# Fitting a minibinder to an AIG2-like protein

The surface this binder covered was formed by two helical stretches and their neighbouring loops and strand, with nonpolar side chains bordered by polar and acidic ones. It belonged to a gamma-glutamylcyclotransferase AIG2-like domain-containing protein from Synechococcales.

Target sequence, possibly one domain of the protein: MELLFVYGSLRQGCTAHHLLDGCHRLSDGVLAASELIDHAGYPMLTAGVGDVNGEVYRVDPSQWPALDAWEEAPQVYERVKRPLVDGRLVWVYQRPSRASESWSTR

Starting minibinder, 69 residues: MMSVDEQIAEVEREFEAARREAGGALPGEAFDYFLRAARGADSPELKRRYLAMLPELLRRYRVRLAALQ

Co-folded model of the target and the binder:
């Protein structure tokens, strides 16, 4: 069972939250050295000077396909594993580190 | 007074029109995924939850289509 940190449409009360139905919600968490930018009306996590608060869920491996589909991973968001301020390791959907790769980079 | 299934079919028709306009240049994988989920859902309540996602996925697609033009 893996942990997922959510800060946008997957949060309780938001449009896509039902993709986490049946998941056990854990204590909320904080991601350091991060900030949210706007991406087509959705928050997108990127490196920054702040903290981002979010909800934490325990997810079953069978749930990743639907979550990745909603987030359009890996093309729009990438899913990476990062520590929260409290030390829990969580998956998070964030800005791709290679959002624009040039063919000239050889 | 549209049923949930009729609402799903309506948004599918709008998406198919946008996909034709894109001429194969834009995949619609996220929309296709949740369209199948909405159709396969066991209850009207669950269908409505999946249905609520489809207009947003269509909006994303239309933004990308406009950027190609």
């Amino acid at each position: 069972m893996e942990l997922l940190f959510v800060y946008g449409s997957l949060r309780q009360g938001c449009t896509a939250h039902h993709l986490l139905d049946g998941c056990h919600r854990l204590s909320d968490g904080v991601l350091a050295a991060s900030e949210l930018i706007d991406h087509a009306g959705y928050p997108m996590l990127t490196a920054g000077v702040g903290d981002v608060n979010g909800e934490v869920y325990r997810v079953d491996p069978s749930q990743w396909p639907a979550l990745d589909a909603w987030e359009e991973a890996p093309q729009v968001y990438e899913r990476v594993k990062r520590p929260l301020v409290d030390g829990r390791l969580v998956w998070v959907y964030q800005r791709p580190s290679r959002a624009s790769e040039s063919w000239s980079t050889r | 007074m549209m049923s949930v299934d009729e609402q799903i079919a309506e948004v599918e028709r709008e998406f198919e029109a946008a996909r034709r306009e894109a001429g194969g240049a834009l995949p619609g994988e996220a929309f296709d995924y949740f369209l199948r989920a909405a159709r396969g859902a066991d209850s009207p309540e669950l269908k409505r939850r999946y249905l609520a996602m489809l207009p947003e996925l269509l909006r994303r697609y239309r933004v990308r289509l406009a950027a190609l033009q």

All structures and binding changes here were computed, and none was checked by measurement.

Initially, the binder's second helix laid Tyr33 and Phe34 against target Ala66 and Ala69. Its third helix ran from target His18 and Asp21, across Trp70, to Tyr42 and Glu72. Each candidate was built from the best design so far and compared with it.

## The two contact helices

The first candidate changed arginine 49 to lysine, leucine 57 to methionine and arginine 64 to histidine. Their predicted effect was to weaken binding greatly. Met57 kept target Trp70 and reached Glu72, but Lys49 lost the salt bridge to target Asp21, and His64 only grazed Glu72, with which arginine had paired. Lost charge pairing may have contributed, although no replacement was tested alone.

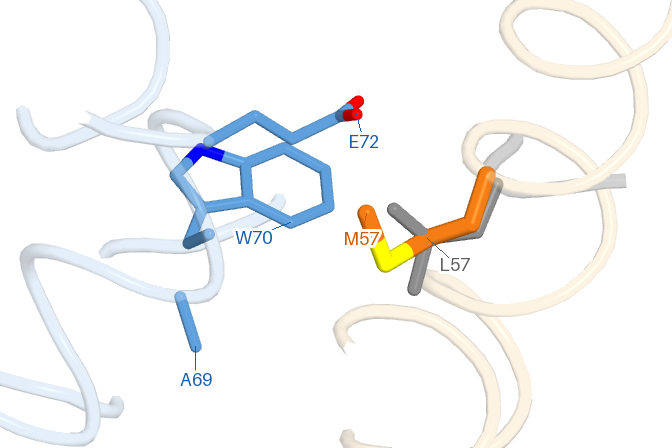
Leucine 57 to methionine is shown near target Ala69, Trp70 and Glu72, with the old side chain gray, the new one orange and target residues blue. The close-ups each come from a single predicted structure, whose polar contacts are dashed; a bond that most other predictions lack is treated as absent in the text.

Next came alanine 30 to phenylalanine, arginine 49 to tyrosine and glutamate 56 to phenylalanine. The computed verdict was a severely impaired binder. The original residues had met target Glu72, Asp21 and Tyr42, respectively, whereas the variant could not be placed reliably. The new rings may have been too bulky for these polar edges.

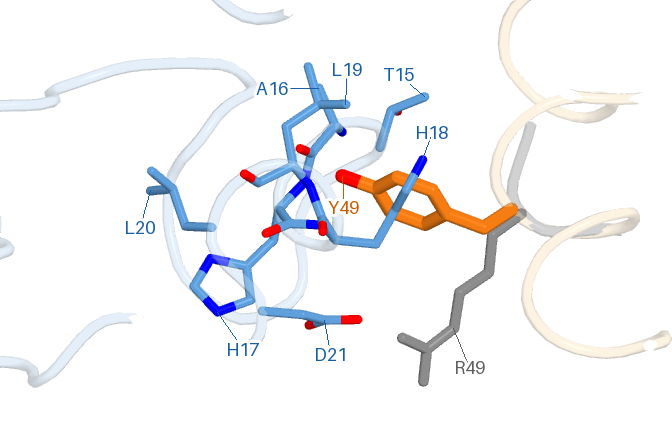
Arginine 49 to tyrosine is laid onto the earlier design's pose near target His18 and Asp21.

After tyrosine 33 to valine and arginine 64 to glutamine, the binder was predicted to lose much of its affinity. No dependable bound arrangement emerged. Valine probably could not cover target Ala66 and Ala69 as the ring had, and neutral glutamine could not form the salt bridge to target Glu72.

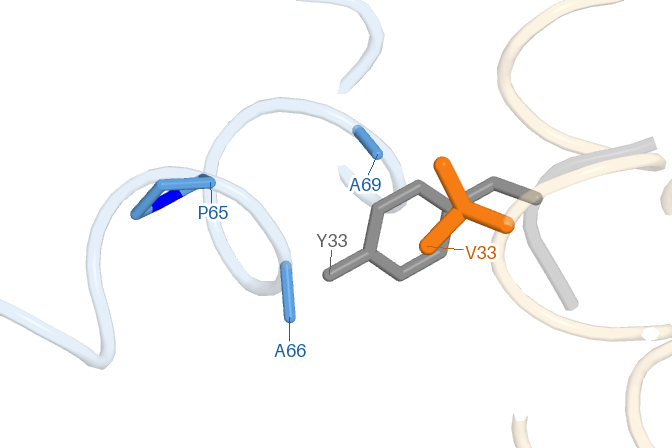
Tyrosine 33 to valine is shown beside target Pro65, Ala66 and Ala69.

Modelling suggested that methionine 53 to arginine, arginine 60 to leucine and arginine 64 to threonine loosened binding sharply, leaving the binder's position uncertain. Met53 had rested against target His18, Leu19 and Trp70, probably a poor place for a charge. Both arginines that paired with target Glu72 were also gone.

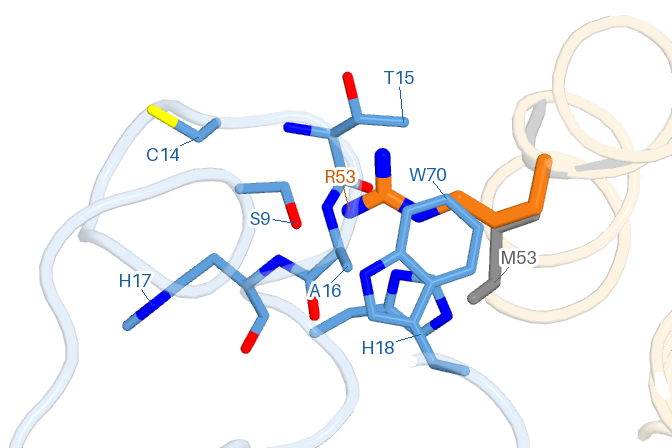
Methionine 53 to arginine is overlaid on the earlier pose near target Ala16, His18 and Trp70.

The following candidate combined tyrosine 33 to phenylalanine, methionine 53 to leucine and arginine 59 to glutamate. Together they strengthened predicted binding and replaced the start as the best design so far. Phe33 gave up a hydrogen bond to the backbone of target Ala66 but reached Pro65. Leu53 kept methionine's partners and added target Ala16, while position 59 had no lasting contact before or after.

Elsewhere, binder Arg49 gained a backbone hydrogen bond to target His18, and binder Glu56 settled against target Trp70. A closer nonpolar fit was a plausible explanation, though the credit could not be divided.

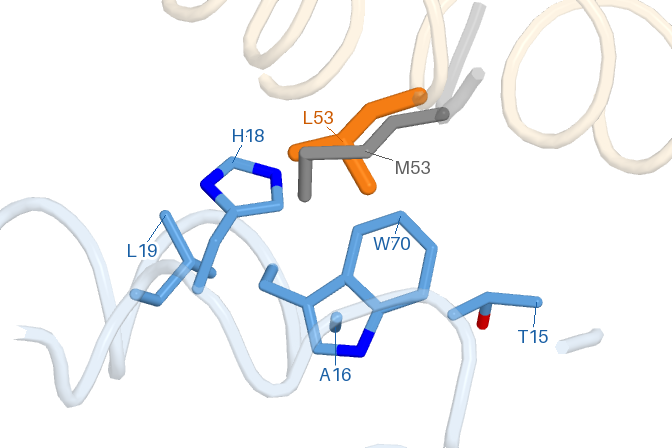
Methionine 53 to leucine is shown among target Thr15, Ala16, His18, Leu19 and Trp70.

## The periphery and the third helix

Glutamate 29 to aspartate was tried alone. The computed verdict was an improved binder, and it was carried forward. Neither side chain at this second-helix position engaged the target steadily, so contacts did not explain the gain.

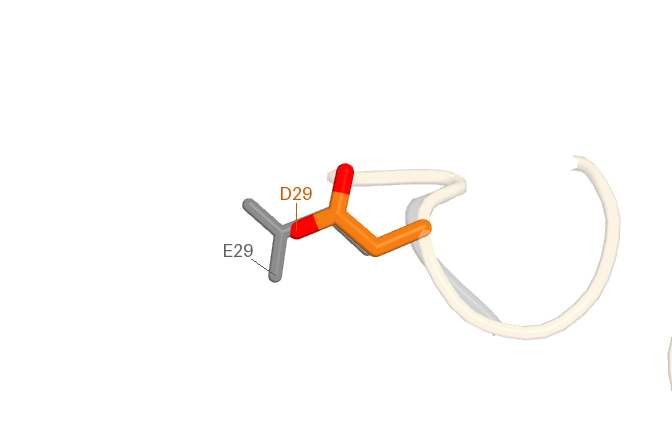
Glutamate 29 to aspartate is shown with no target residue close enough to draw.

With proline 44 to aspartate, leucine 53 to methionine and glutamate 59 to arginine, expected affinity stayed about level, and the candidate was not kept. Met53 lacked leucine's contacts with target Thr15 and Ala16, and binder Arg49 lost its backbone hydrogen bond. Arg59 gained one to the backbone of target Ala40, perhaps compensating. Position 44 remained outside the interface.

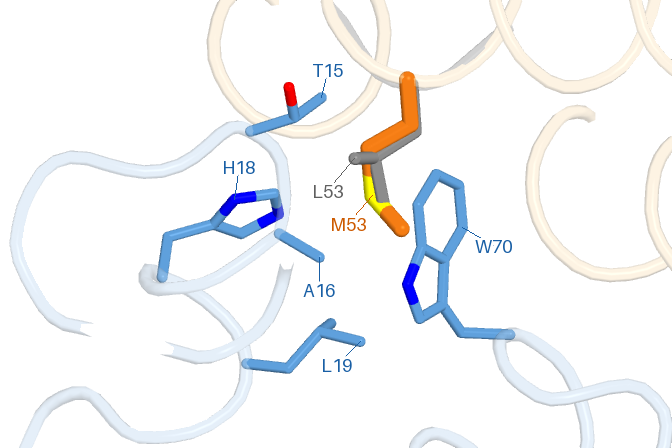
Leucine 53 to methionine is shown near target Thr15, Ala16 and Trp70.

In the models, pairing leucine 53 to methionine with tyrosine 61 to arginine loosened binding greatly, and no convincing complex formed. Because Met53 had just been tolerated, suspicion fell on Arg61. Binder Tyr61 had made no steady target contact, but it may have supported the binder's own fold.

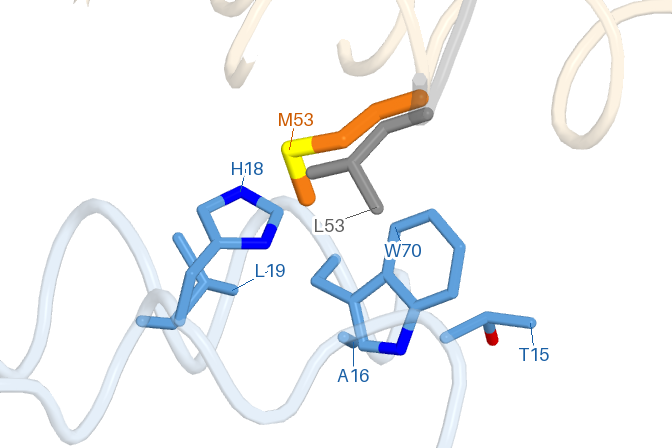
Leucine 53 to methionine is shown beside target His18, Leu19 and Trp70.

What glutamate 56 to asparagine and arginine 60 to valine did to predicted binding was weaken it severely. Both original residues had hydrogen-bonded to target Tyr42, and Arg60 had also bonded to the target's Trp70 backbone and paired with Glu72. The variant's placement was unresolved, but a short, nonpolar valine could hardly have sustained that network.

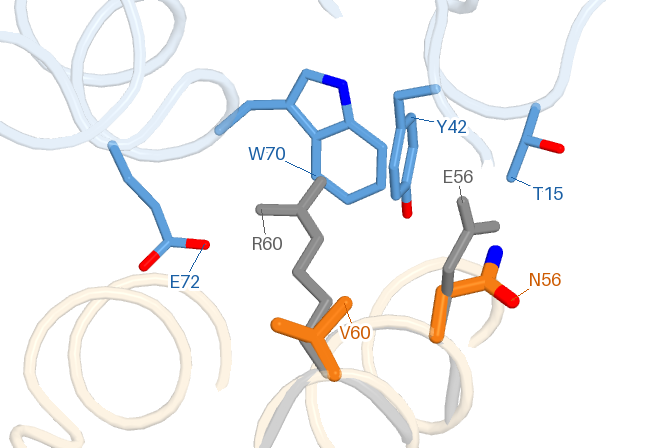
Arginine 60 to valine and glutamate 56 to asparagine are overlaid on the earlier pose near target Tyr42, Trp70 and Glu72.

For glycine 23 to arginine, the computed verdict was a roughly equivalent binder, so glycine stayed. This loop position had no persistent contact with the target in either form.

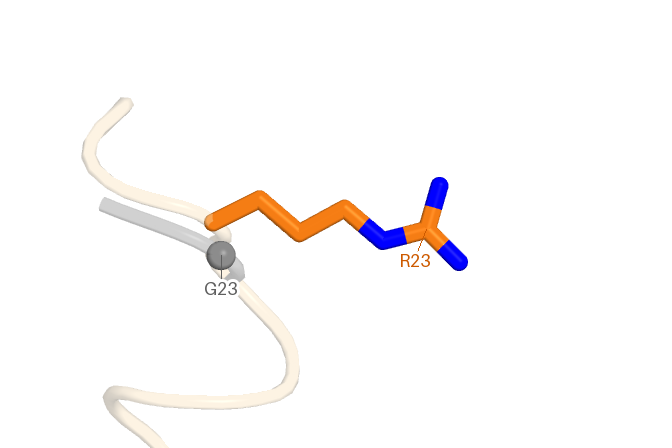
Glycine 23 to arginine is shown without any target residue in drawing range.

## The His18 edge and outlying positions

After arginine 49 to valine, glutamate 56 to aspartate and leucine 57 to phenylalanine, predicted affinity fell, and the candidate was dropped. Asp56 still hydrogen-bonded to target Tyr42 but no longer lay against it. Val49 touched target His18 without bridging to Asp21, and binder Leu53 lost its own contact with His18. Phe57 added contact with target Glu72, apparently without making up the difference.

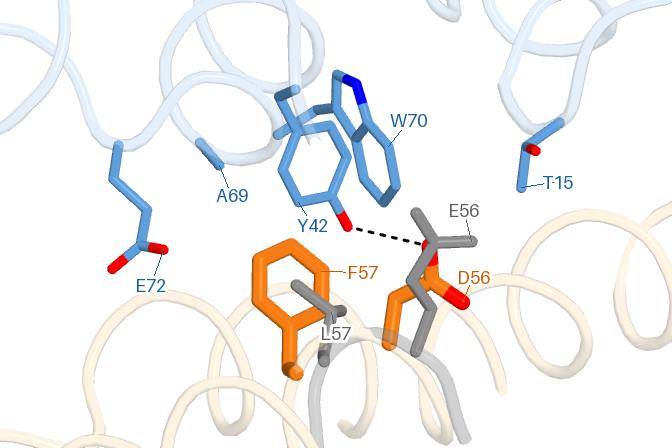
Glutamate 56 to aspartate and leucine 57 to phenylalanine are shown near target Tyr42, Trp70 and Glu72.

The modelled complex suggested that methionine 1 to glycine, serine 3 to threonine and arginine 49 to serine tightened binding, and all were kept. Positions 1 and 3 lay outside the interface. Ser49 retained both the contact and the backbone hydrogen bond with target His18 but lost the Asp21 salt bridge, which was evidently dispensable here. Binder Glu56 shifted its packing from target Tyr42 to Thr15 and gained a hydrogen bond there, a possible source of the benefit.

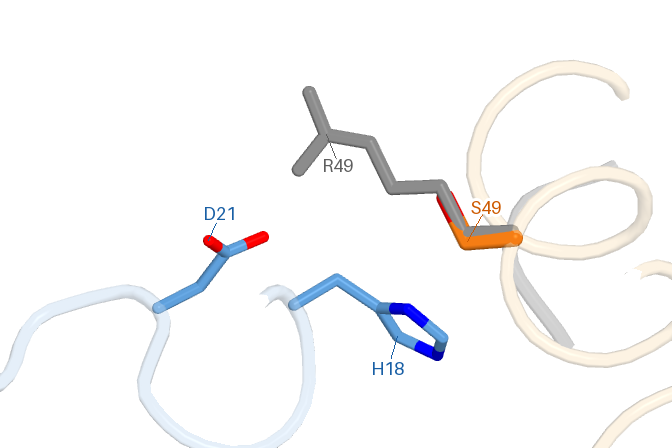
Arginine 49 to serine is shown beside target His18 and Asp21.

Proline 27 to serine and proline 55 to histidine followed. Their effect was to strengthen predicted binding, giving a new best design so far. Neither position held a target contact before or after. Proline lacks the amide hydrogen used in helical bonding, so removing Pro55 may have steadied the third helix, although the loop replacement at 27 could also have mattered.

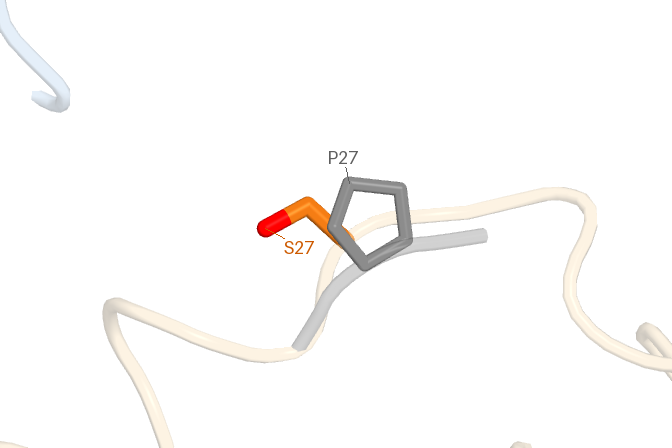
Proline 27 to serine is shown with no target residue near enough to include.

## The patch around Trp70

For serine 49 to methionine, alanine 52 to leucine and leucine 53 to alanine, the computed verdict was a badly impaired binder. Leu53 had touched target Thr15, Ala16, His18, Leu19 and Trp70, whereas Ala53 reached only Trp70. Met49 held target His18 and Leu52 merely brushed it, while binder Glu56 lost target Thr15. An underfilled space at position 53 seemed the likeliest problem.

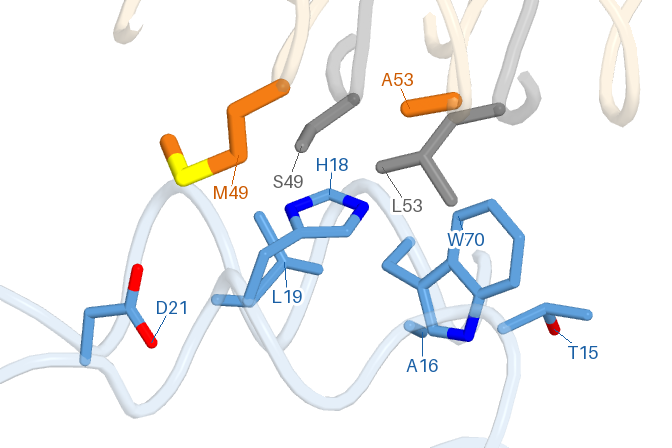
Leucine 53 to alanine and serine 49 to methionine are shown near target His18, Leu19 and Trp70.

Following leucine 53 to arginine, leucine 57 to methionine and arginine 60 to lysine, expected affinity dropped steeply, with no trustworthy bound geometry. Arg53 again brought charge to a largely nonpolar site, and Met57 altered another contact with target Trp70. Lys60 kept a positive charge but probably could not reproduce the hydrogen bonding of arginine's flat guanidinium group.

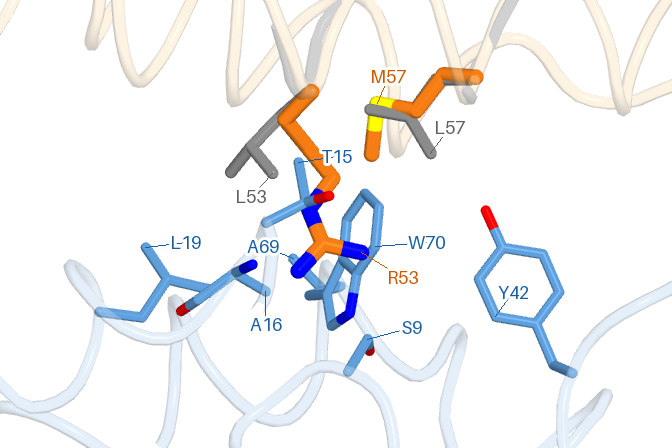
Leucine 53 to arginine and leucine 57 to methionine are overlaid on the earlier pose near target Ala16, Leu19 and Trp70.

Modelling indicated that serine 49 to tyrosine, leucine 53 to valine and arginine 60 to leucine made binding far looser. The new contacts could not be established. Tyrosine may have crowded target His18, valine had less reach than leucine, and Leu60 offered no polar group to target Tyr42 or Glu72.

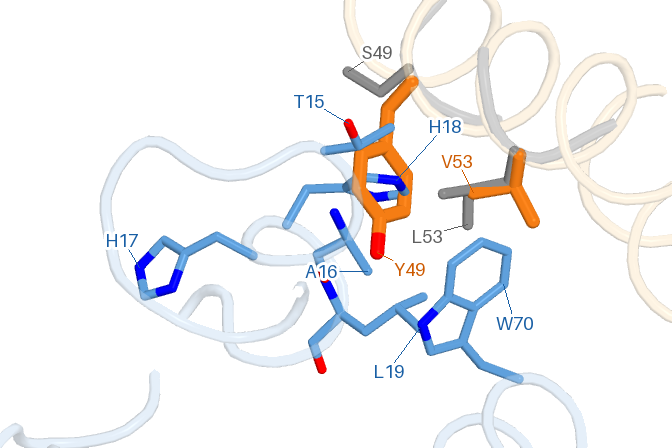
Leucine 53 to valine and serine 49 to tyrosine are laid onto the earlier pose near target His18, Leu19 and Trp70.

The predicted effect of phenylalanine 34 to valine and arginine 60 to phenylalanine was much weaker binding, without a well-defined complex. Phe34 had covered target Leu19, Ala66, Ala69 and Trp70, probably too broad a patch for valine. A ring at binder position 60 could supply bulk, but not arginine's hydrogen bonds or charge.

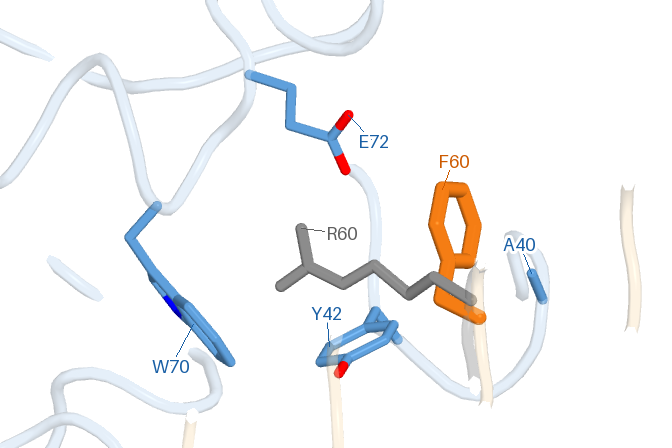
Arginine 60 to phenylalanine is overlaid on the earlier pose near target Ala40, Tyr42, Trp70 and Glu72.

Another candidate changed leucine 53 to phenylalanine and glutamate 56 to alanine. The computed verdict was a greatly impaired binder. Although larger, Phe53 lost target Thr15 and His18, and Ala56 could not hydrogen-bond to target Thr15 or Tyr42. Binder Ser49 also parted from target His18, and binder Arg60 from Tyr42, suggesting that the whole helix sat less well.

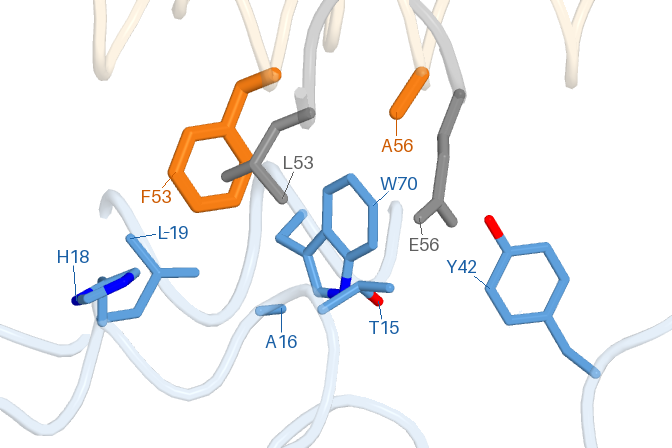
Leucine 53 to phenylalanine and glutamate 56 to alanine are shown near target Thr15, His18, Tyr42 and Trp70.

## The interface as a whole

The best design overall was the one that introduced Ser27 and His55, and it was predicted to bind far better than the start. It also carried Gly1, Thr3, Asp29, Phe33, Ser49, Leu53 and Glu59, and its interface was modelled with confidence.

Final sequence: GMTVDEQIAEVEREFEAARREAGGALSGDAFDFFLRAARGADSPELKRSYLALLHELLERYRVRLAALQ

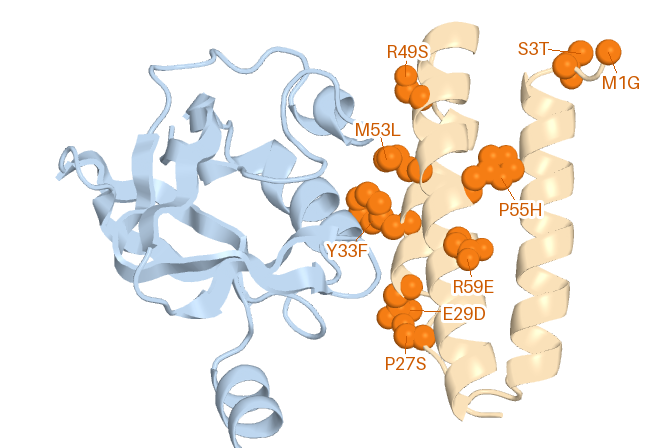
The final complex is shown with the target pale blue, the binder pale orange and side chains that differ from the start as orange spheres.

The predictions favored a closely fitted nonpolar centre. On the binder, that meant aromatic rings at 33 and 34 over target Ala66 and Ala69, Leu53 between target Ala16, Leu19 and Trp70, and Leu57 against Trp70. Around it they favored binder Glu56 bonding to target Thr15 and Tyr42, binder Arg60 linking target Tyr42, Trp70 and Glu72, and binder Arg64 pairing with Glu72. Serine sufficed at 49 beside target His18, and gains also came from outside the interface, with Asp29 and the joint removal of Pro27 and Pro55.

The predictions disfavored candidates that put a small, charged or aromatic residue at binder position 53, reduced either ring to valine, or replaced Glu56, Arg60, Tyr61 or Arg64. Those replacements always came with others, so the warnings were best supported where they recurred most, at positions 53, 56 and 60.